Biochemist: The target is a dienelactone hydrolase domain-containing protein from the Terrabacteria group.

Target sequence: MVGFCFGGGITWRVATQMPELKAAVPFYGPNPPLEDVPNVKAAILAMYGGTDTRINAGIPAVEDALKKNNKTFEKMIYDGAGHAFNNDTGGSYNANAAKDAWTKTLAWFEKYLRA

Starting minibinder: RRVLFSDDLPEETISDDELIRLLSSLASGIVIILAPDDDDDPMSPADMRRFIERKAESLADVFPDRVFRPRRFRTRSGRSVLIAASRRLR

Folding the sequences together gives this model.
Amino acid sequence: MVGFCFGGGITWRVATQMPELKAAVPFYGPNPPLEDVPNVKAAILAMYGGTDTRINAGIPAVEDALKKNNKTFEKMIYDGAGHAFNNDTGGSYNANAAKDAWTKTLAWFEKYLRA
Amino acid sequence: RRVLFSDDLPEETISDDELIRLLSSLASGIVIILAPDDDDDPMSPADMRRFIERKAESLADVFPDRVFRPRRFRTRSGRSVLIAASRRLR
């Protein structure tokens, strides 16, 4: 599952509710309830813009919760990219960050969705 | 065509909790969720469709056994949500 902006927050929340989910890639999404992090079964690859201060304020808490519960978690923080950097229709689009993040998203799905 | 999009896609009203339950029921698929923030990333319906179509096509190139079907929602708070959910062809 991959989600963007508010859809990134929904991706986080689904990852805490759906034990069959194998891979989740939230893009600049707000944290799920941290008490639900132990329920995560999916491999998480989280994408963040380096200037996205509001969203990034939550990274230490969600990362600590995932690591404490031995979950598969990686993150990318793209220096110089803001919120919604993957949206190629908007003014916040960062082409280099968007291409790299999507390439890594596809590789993550190949790694964890191959049966 | 592995991405099945229509100009006349109906908009379904859904709560956040109903949306989470619906998405959790799509266990066997790849799911793309586009829900722009009202404040930080406004998108027109046409821009949302174009964005999700390109992402779905990119995934279909990597997973050629998948067909992506769009669904369009409005949350009770007024947020536009566009998903593309897949299933395997077999």
């Amino acid at each position: 599952m991959v989600g963007f902006c508010f859809g990134g927050g929904i991706t986080w929340r689904v990852a805490t509710q759906m034990p069959e989910l194998k891979a989740a890639v939230p893009f600049y999404g707000p944290n799920p309830p941290l008490e639900d992090v132990p329920n995560v079964k999916a491999a998480i690859l989280a994408m963040y813009g380096g200037t996205d201060t509001r969203i990034n304020a939550g990274i230490p808490a969600v990362e600590d919760a995932l690591k404490k519960n031995n979950k598969t978690f990686e993150k990318m923080i793209y220096d110089g990219a803001g919120h919604a950097f993957n949206n190629d229709t908007g003014g916040s689009y960062n082409a280099n960050a968007a291409k790299d993040a999507w390439t890594k998203t596809l590789a993550w799905f190949e790694k964890y969705l191959r049966a | 065509r592995r991405v099945l999009f229509s100009d006349d896609l109906p908009e379904e009203t859904i709560s956040d909790d109903e949306l989470i339950r619906l998405l959790s029921s799509l266990a066997s698929g790849i799911v793309i969720i586009l829900a722009p923030d009202d404040d930080d990333d406004p998108m027109s319906p046409a821009d949302m469709r174009r964005f999700i179509e390109r992402k779905a096509e990119s995934l279909a190139d990597v997973f050629p056994d998948r067909v992506f079907r769009p669904r369009r929602f409005r949350t009770r708070s007024g947020r536009s949500v566009l998903i593309a959910a897949s299933r395997r062809l077999r």

The structures are computed, and so is every effect on binding, with no measurement behind either.

Round one substitutes S24→W + D41→L in the binder. S24 rests on target M18, while D41 lies against target C5, A84 and N87, hydrogen-bonding to N87. What happens?

Structural biologist: The prediction is about level, so the start remains the working design. W24 reaches target Q17 as well as M18. L41 shifts to target H83 and A84 without the hydrogen bond, and binder D17 loses its salt bridge to target R13. Gains and losses may cancel.

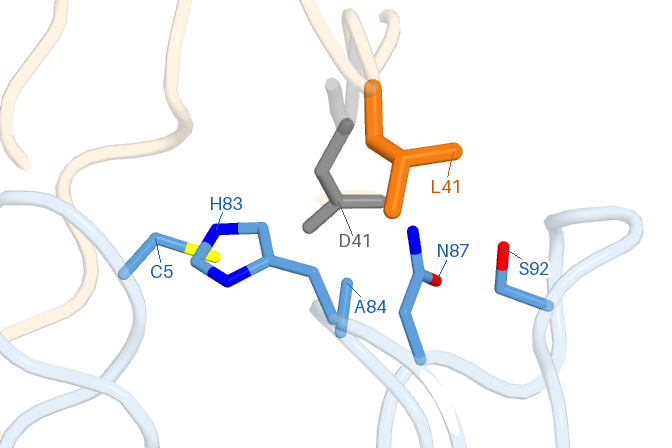
D41→L near target C5, H83, A84 and N87, with the old side chain gray, the new one orange and target residues blue. Here and below, any dashes link polar atoms that lie close in one sampled model; the text goes by what most predictions agree on, which may be fewer bonds.

Biochemist: Next is L26→I + M43→Q + D47→V. L26 grazes target M18, M43 leans on target N87, and D47 on target T89.

Structural biologist: That comes out behind in the prediction. I26 has no stable contact, V47 keeps T89, and Q43 leaves N87 to hydrogen-bond with T89. Binder D40 and D41 also lose contacts, suggesting that their loop is disturbed.

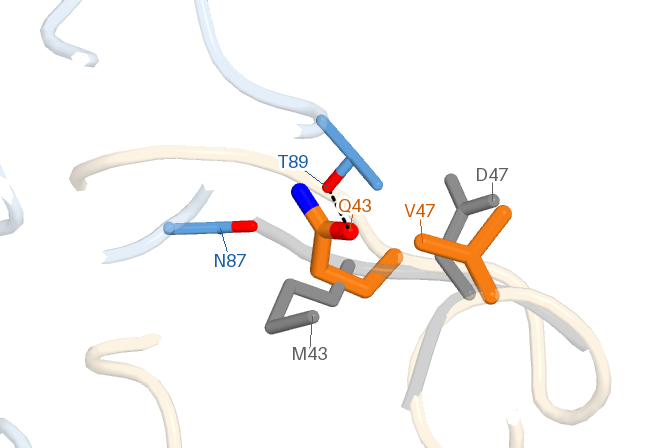
M43→Q + D47→V beside target N87 and T89.

Biochemist: And D40→M + R50→H + R54→F? Binder D40 touches target H83 and forms a salt bridge with target R54. Binder R50 has no lasting partner, and the binder's own R54 pairs with target D88.

Structural biologist: The prediction hardly moves, and the working design stays. M40 keeps H83, H50 brushes target D88 and T89, and F54 touches nothing consistently. Both salt bridges vanish, so they may contribute little, perhaps because water competes for those charges.

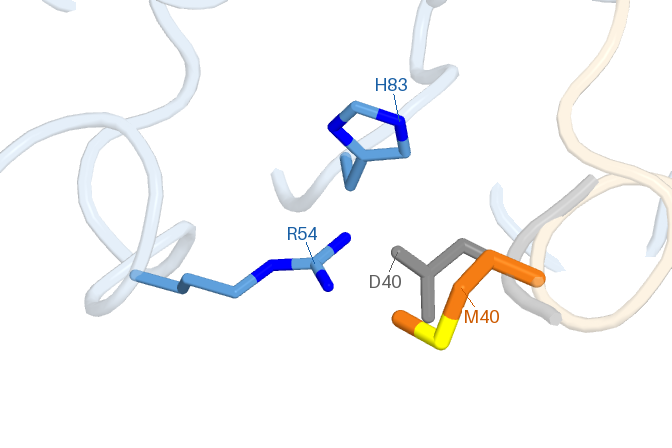
D40→M beside target R54 and H83.

Biochemist: What about I20→M + L23→F + F63→I? In the first helix, I20 sits on target I10, R13 and V14, and L23 on V14. F63, in a loop, covers target F109, E110 and L113.

Structural biologist: The variant falls behind in the prediction. F23 adds target M1 and I10, but M20 loses I10, I63 only skims F109, and binder D17's salt bridge goes. Losing the broad ring at 63 is a plausible cost, though it isn't isolated.

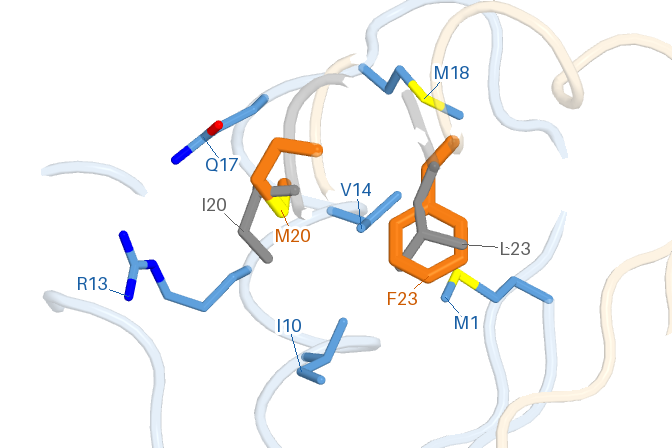
I20→M + L23→F among target M1, I10, R13 and V14.

Biochemist: Now I20→V + A27→K + D40→E. I20 and D40 have the contacts just described, and A27 barely reaches target M18 and E20.

Structural biologist: This comes out ahead in the prediction and becomes the working design. V20 and E40 keep their predecessors' partners, K27 finds no steady one, and binder D16 now meets target F6. Such similar contacts don't reveal which substitution helps.

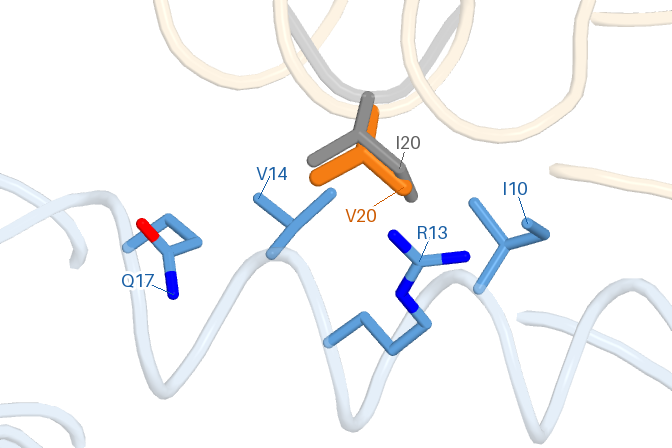
I20→V against target I10, R13 and V14.

Biochemist: Take A35→L + F51→Y. A35, on a binder strand, touches target F6 and makes backbone hydrogen bonds to F6 and G7. F51, in the second helix, nestles against target F4 and N87.

Structural biologist: The pair ends up behind in the prediction. Yet L35 keeps alanine's contacts, and Y51 adds hydrogen bonds to target N86. Extra bulk or the cost of burying a hydroxyl might outweigh them.

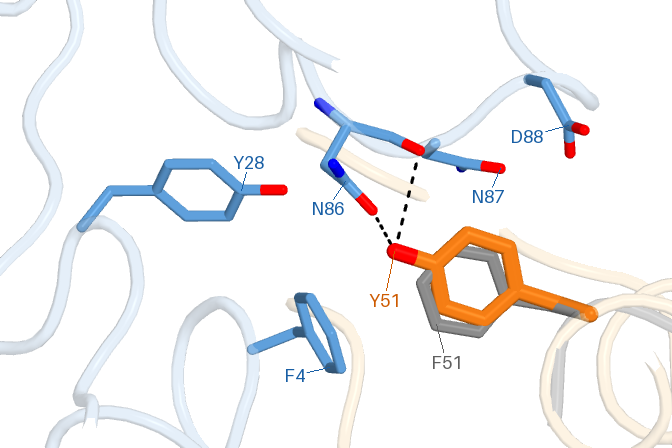
F51→Y near target F4, N86 and N87.

Biochemist: How does V20→I + I33→V fare? V20 sits on target I10, R13 and V14. I33 touches target M1 and G7, and its backbone pairs with target V2 and F4.

Structural biologist: It is roughly even in the prediction and isn't kept. I20 has the same partners, V33 preserves the pairing and also touches I10, and binder K27 forms a salt bridge with target E20. Either branched side chain seems to fit these sites.

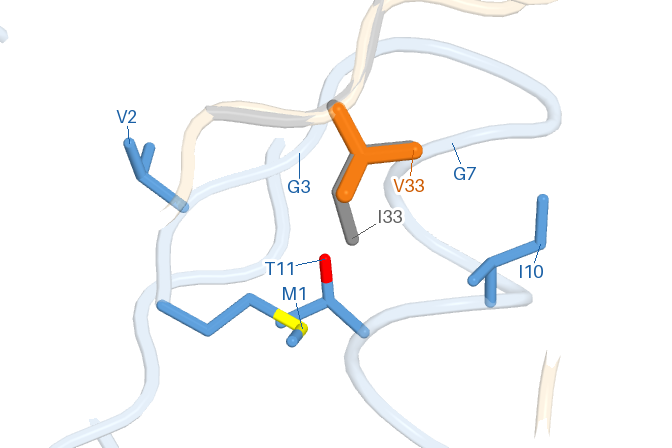
I33→V near target M1, V2, G7 and I10.

Biochemist: Then I14→L + S24→M + I33→V. Binder I14 has no regular target contact, S24 only brushes target V14, Q17 and M18, and I33 is as before.

Structural biologist: The prediction puts this ahead, and all three are carried forward. L14 stays off the target, V33 retains isoleucine's contacts, and M24 settles onto Q17 and M18. Binder L23 gains target M1, and K27 pairs with target E20. Methionine's longer reach may help, though it shares the round with other substitutions.

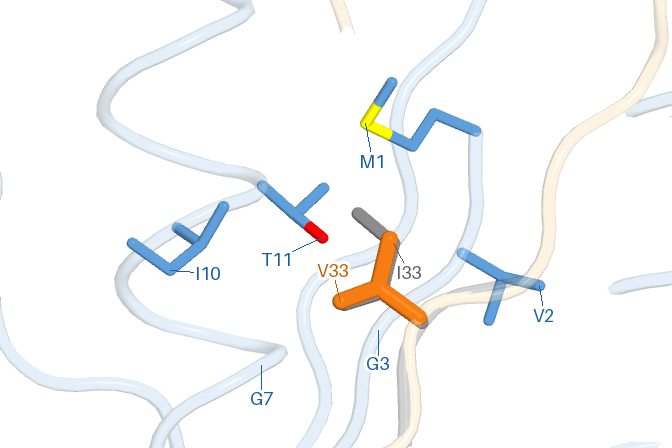
I33→V beside target M1, V2, G3 and G7.

Biochemist: Next, K27→E + M43→L + V62→R. K27 has that salt bridge and touches target M18, and M43 rests on target N87. V62 lies against target L106 and E110, with a backbone hydrogen bond to target R114.

Structural biologist: It lands far behind in the prediction. L43 keeps N87, and R62 gains a salt bridge with E110 but loses the bond to R114. E27 loses its partners. An acid may be unwelcome near target E20, and arginine may suit L106 less well than valine does.

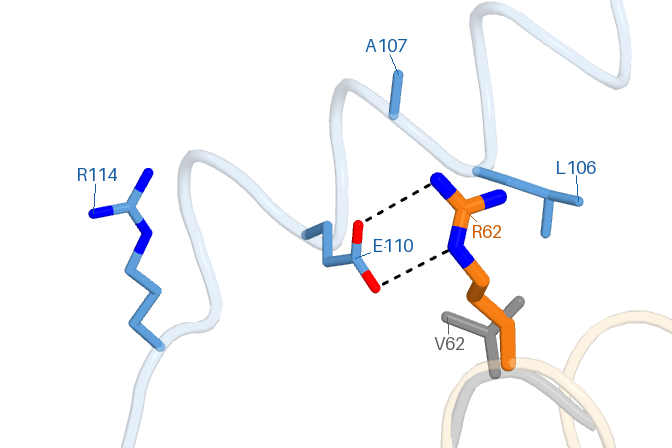
V62→R near target L106, E110 and R114.

Biochemist: In the second helix, what of D47→N + R54→N + K55→L? D47 touches target T89, binder R54 pairs with target D88, and K55 lies on target W102 while hydrogen-bonding to target N86.

Structural biologist: In the prediction, that trails the working design. N47 keeps T89, N54 disengages, and binder R50 takes over D88. L55 touches target F4 and W102 but cannot bond to N86. Since the bridge from 54 went earlier without a net cost, I suspect the lysine matters more.

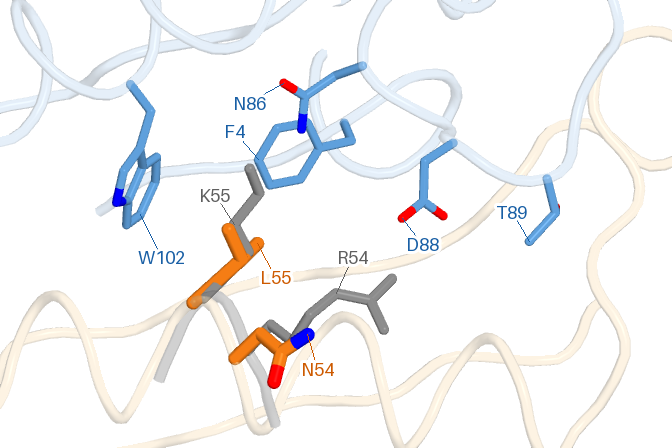
K55→L + R54→N near target F4, N86, D88 and W102.

Biochemist: Consider V31→Y + V33→Y + F63→Q. Both valines touch target M1 and pair with the target's strand, and V33 also meets target G7. F63 spans target F109, E110, L113 and R114.

Structural biologist: These come out well behind in the prediction, a large drop. The tyrosines keep the pairing, and Y33 adds target F6 and I10, but binder A35 and D37 lose hydrogen bonds to the target's backbone. Q63 barely reaches L113 and R114. Crowding along the strand and loss of the phenyl ring could both contribute.

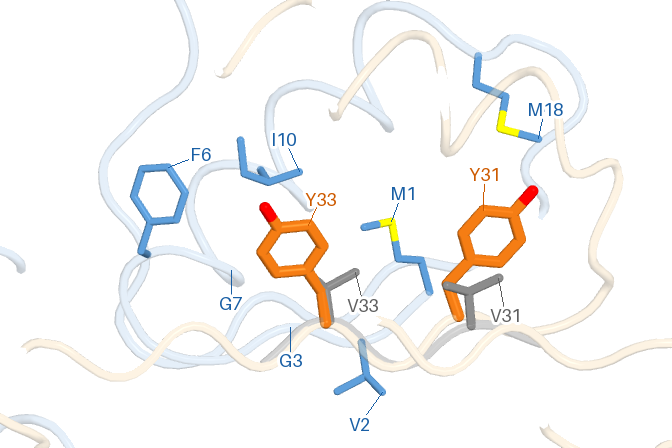
V33→Y + V31→Y near target M1, V2, F6, G7 and I10.

Biochemist: And D37→E + P64→S + R79→E? D37 hydrogen-bonds to target H83 and the backbone of target F6, and forms a salt bridge with target R54. P64 grazes target R114, and R79 leans on F6.

Structural biologist: The prediction places this far behind. E37 keeps R54 and H83 and touches target C5, but loses the F6 bond, while binder A35 loses its bond to target G7. S64 is out of contact, and E79 stays on F6. Glutamate may be too long at 37, although the other substitutions could share the blame.

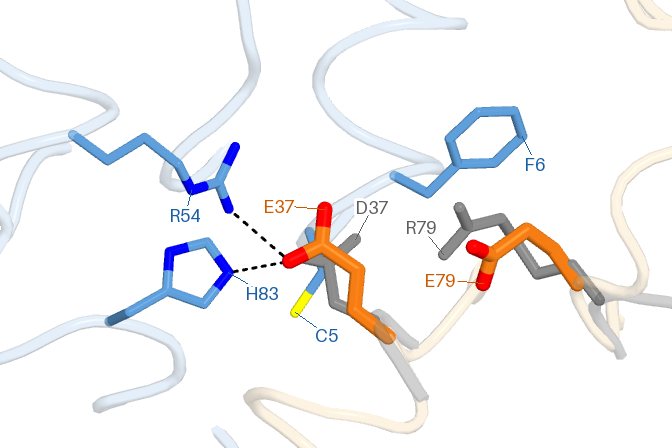
D37→E + R79→E near target C5, F6, R54 and H83.

Biochemist: Now L4→R + A60→L + P70→T, where none of the old residues steadily touches the target.

Structural biologist: This one moves ahead in the prediction and takes over as the working design. The new residues make no steady target contact either, so the interface doesn't explain it. An effect on the binder's own fold is possible.

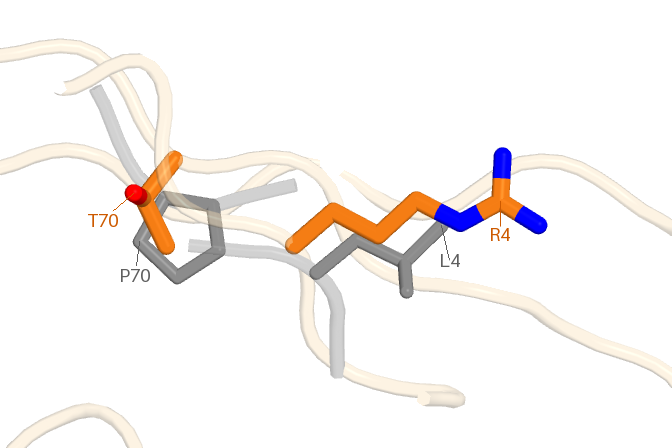
L4→R + P70→T, with no target residue close enough to draw.

Biochemist: What about R1→Q + L26→F? Binder R1 has no stable target partner, and L26 skims target M18.

Structural biologist: Ahead in the prediction, and both are kept. Q1 makes no contact, and F26 still only skims M18. Binder K27 now nestles against target E20, so that loop may sit better, but the evidence is thin.

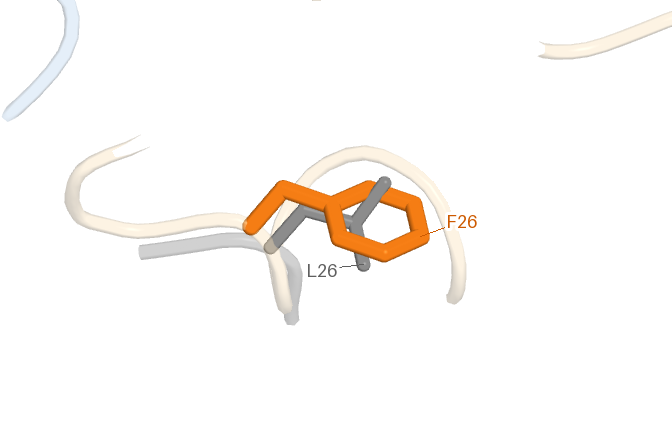
L26→F, with no target residue near enough to be shown.

Biochemist: Next comes D17→S + A35→L. D17 forms the salt bridge with target R13, and A35 holds target F6 and G7 through its backbone.

Structural biologist: They come out behind in the prediction. S17 hardly touches R13, though binder D16 picks up the bridge. L35 keeps its hydrogen bonds, but binder V33 loses G7. Both rounds with L35 lose ground, hinting at limited room, though neither tests it alone.

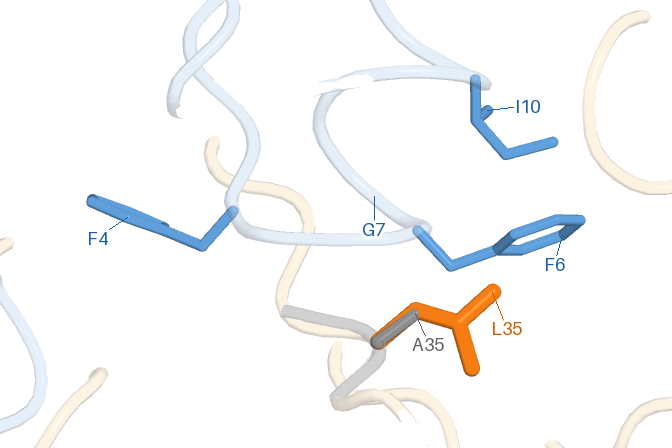
A35→L beside target F4, F6, G7 and I10.

Biochemist: And D17→N + P36→V + D37→N? D17 pairs with target R13, P36 brushes target C5, and D37 engages target C5, F6, R54 and H83.

Structural biologist: The prediction leaves this variant behind. N17 still hydrogen-bonds to R13, but V36 and N37 have no steady contacts, and binder A35 loses its backbone bonds. Aspartate's charge, perhaps helped by proline's rigidity, seems to anchor this stretch.

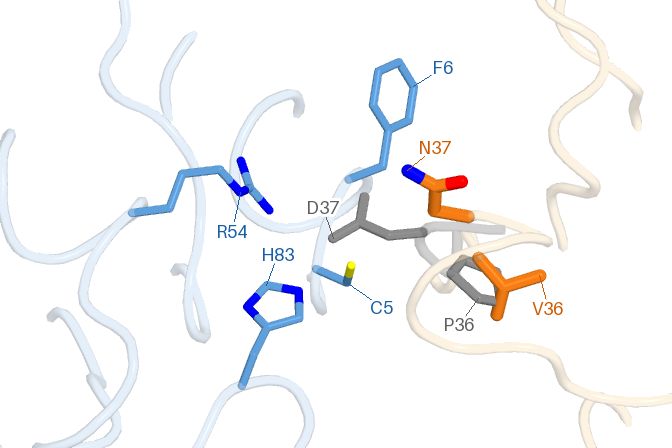
D37→N + P36→V near target C5, F6, R54 and H83.

Biochemist: How about L34→S + A35→H + V62→P? L34 grazes target F4, A35 bonds to target F6 and G7, and V62 contacts target L106, E110 and R114.

Structural biologist: That finishes behind in the prediction. S34 skims F4 and G7. H35 gives up the backbone bonds for target F4, C5, Y28, A84, N86 and N87, hydrogen-bonding to Y28. P62 loses L106, and binder V31 and V33 lose target M1. The strand appears displaced, and the new contacts may not compensate.

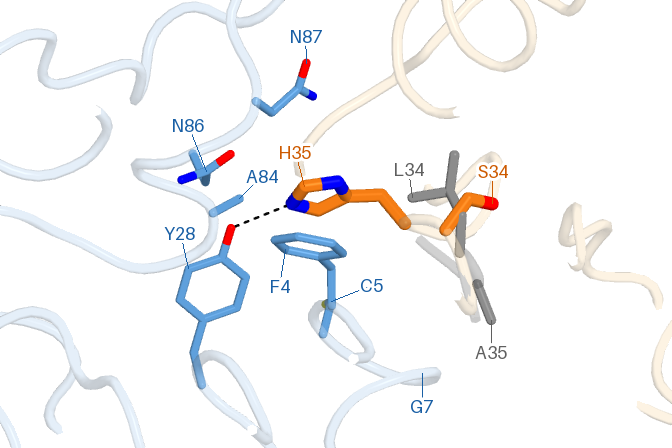
A35→H + L34→S among target F4, C5, Y28, A84, N86 and N87.

Biochemist: Then D16→Q + M24→D + D47→T. D16 lightly touches target F6, I10 and R13, M24 rests on target Q17 and M18, and D47 on target T89.

Structural biologist: It comes out behind in the prediction. Q16 settles on F6 and I10, and T47 keeps T89. D24 loses Q17 and brings a negative charge close to target E20, a likely repulsion. Binder K55 also loses its hydrogen bond to target N86.

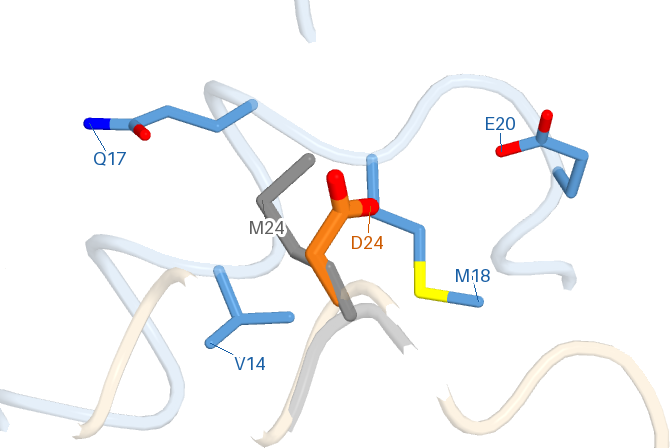
M24→D near target V14, Q17, M18 and E20.

Biochemist: Which design is best overall?

Structural biologist: The working design from round fourteen, far ahead of the start in the prediction and with a confidently modelled interface. It carries R1→Q + L4→R + I14→L + I20→V + S24→M + L26→F + A27→K + I33→V + D40→E + A60→L + P70→T.

Its sequence: QRVRFSDDLPEETLSDDELVRLLMSFKSGIVIVLAPDDDEDPMSPADMRRFIERKAESLLDVFPDRVFRTRRFRTRSGRSVLIAASRRLR

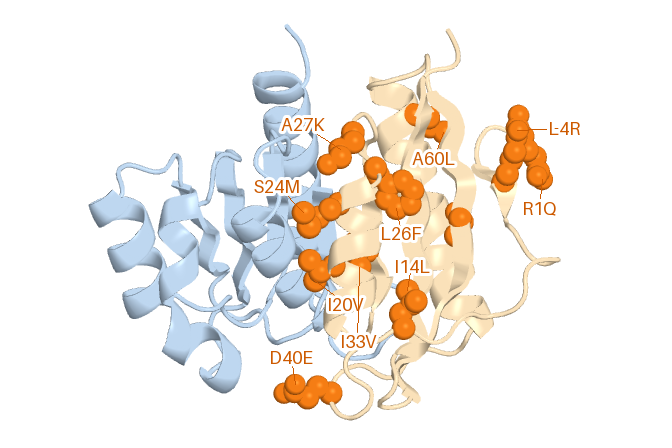
The whole final complex, with the target pale blue, the binder pale orange and side chains that differ from the start as orange spheres.

Biochemist: So what does this target want from a binder?

Structural biologist: The predictions favor a binder strand, residues 31 to 35, paired with the target's backbone from V2 to G7. It suits valine at 31, valine or isoleucine at 33 and alanine at 35, followed by aspartate at 37 to meet target F6, R54 and H83.

On one side, they favor valine or isoleucine at 20 against target I10 and V14, methionine at 24 on target Q17 and M18, and lysine at 27 near target E20. On the other, they favor F51 against target F4, K55 by target N86 and W102, and hydrophobic L59, V62 and F63 across target L106, F109 and L113.

Because substitutions came in groups, these preferences are inferences. The salt bridges from binder 40 and 54 look more negotiable. The predictions argue against bulky residues along the paired strand, acids near target E20, lengthening or neutralizing D37, and giving up the aromatic ring at 63.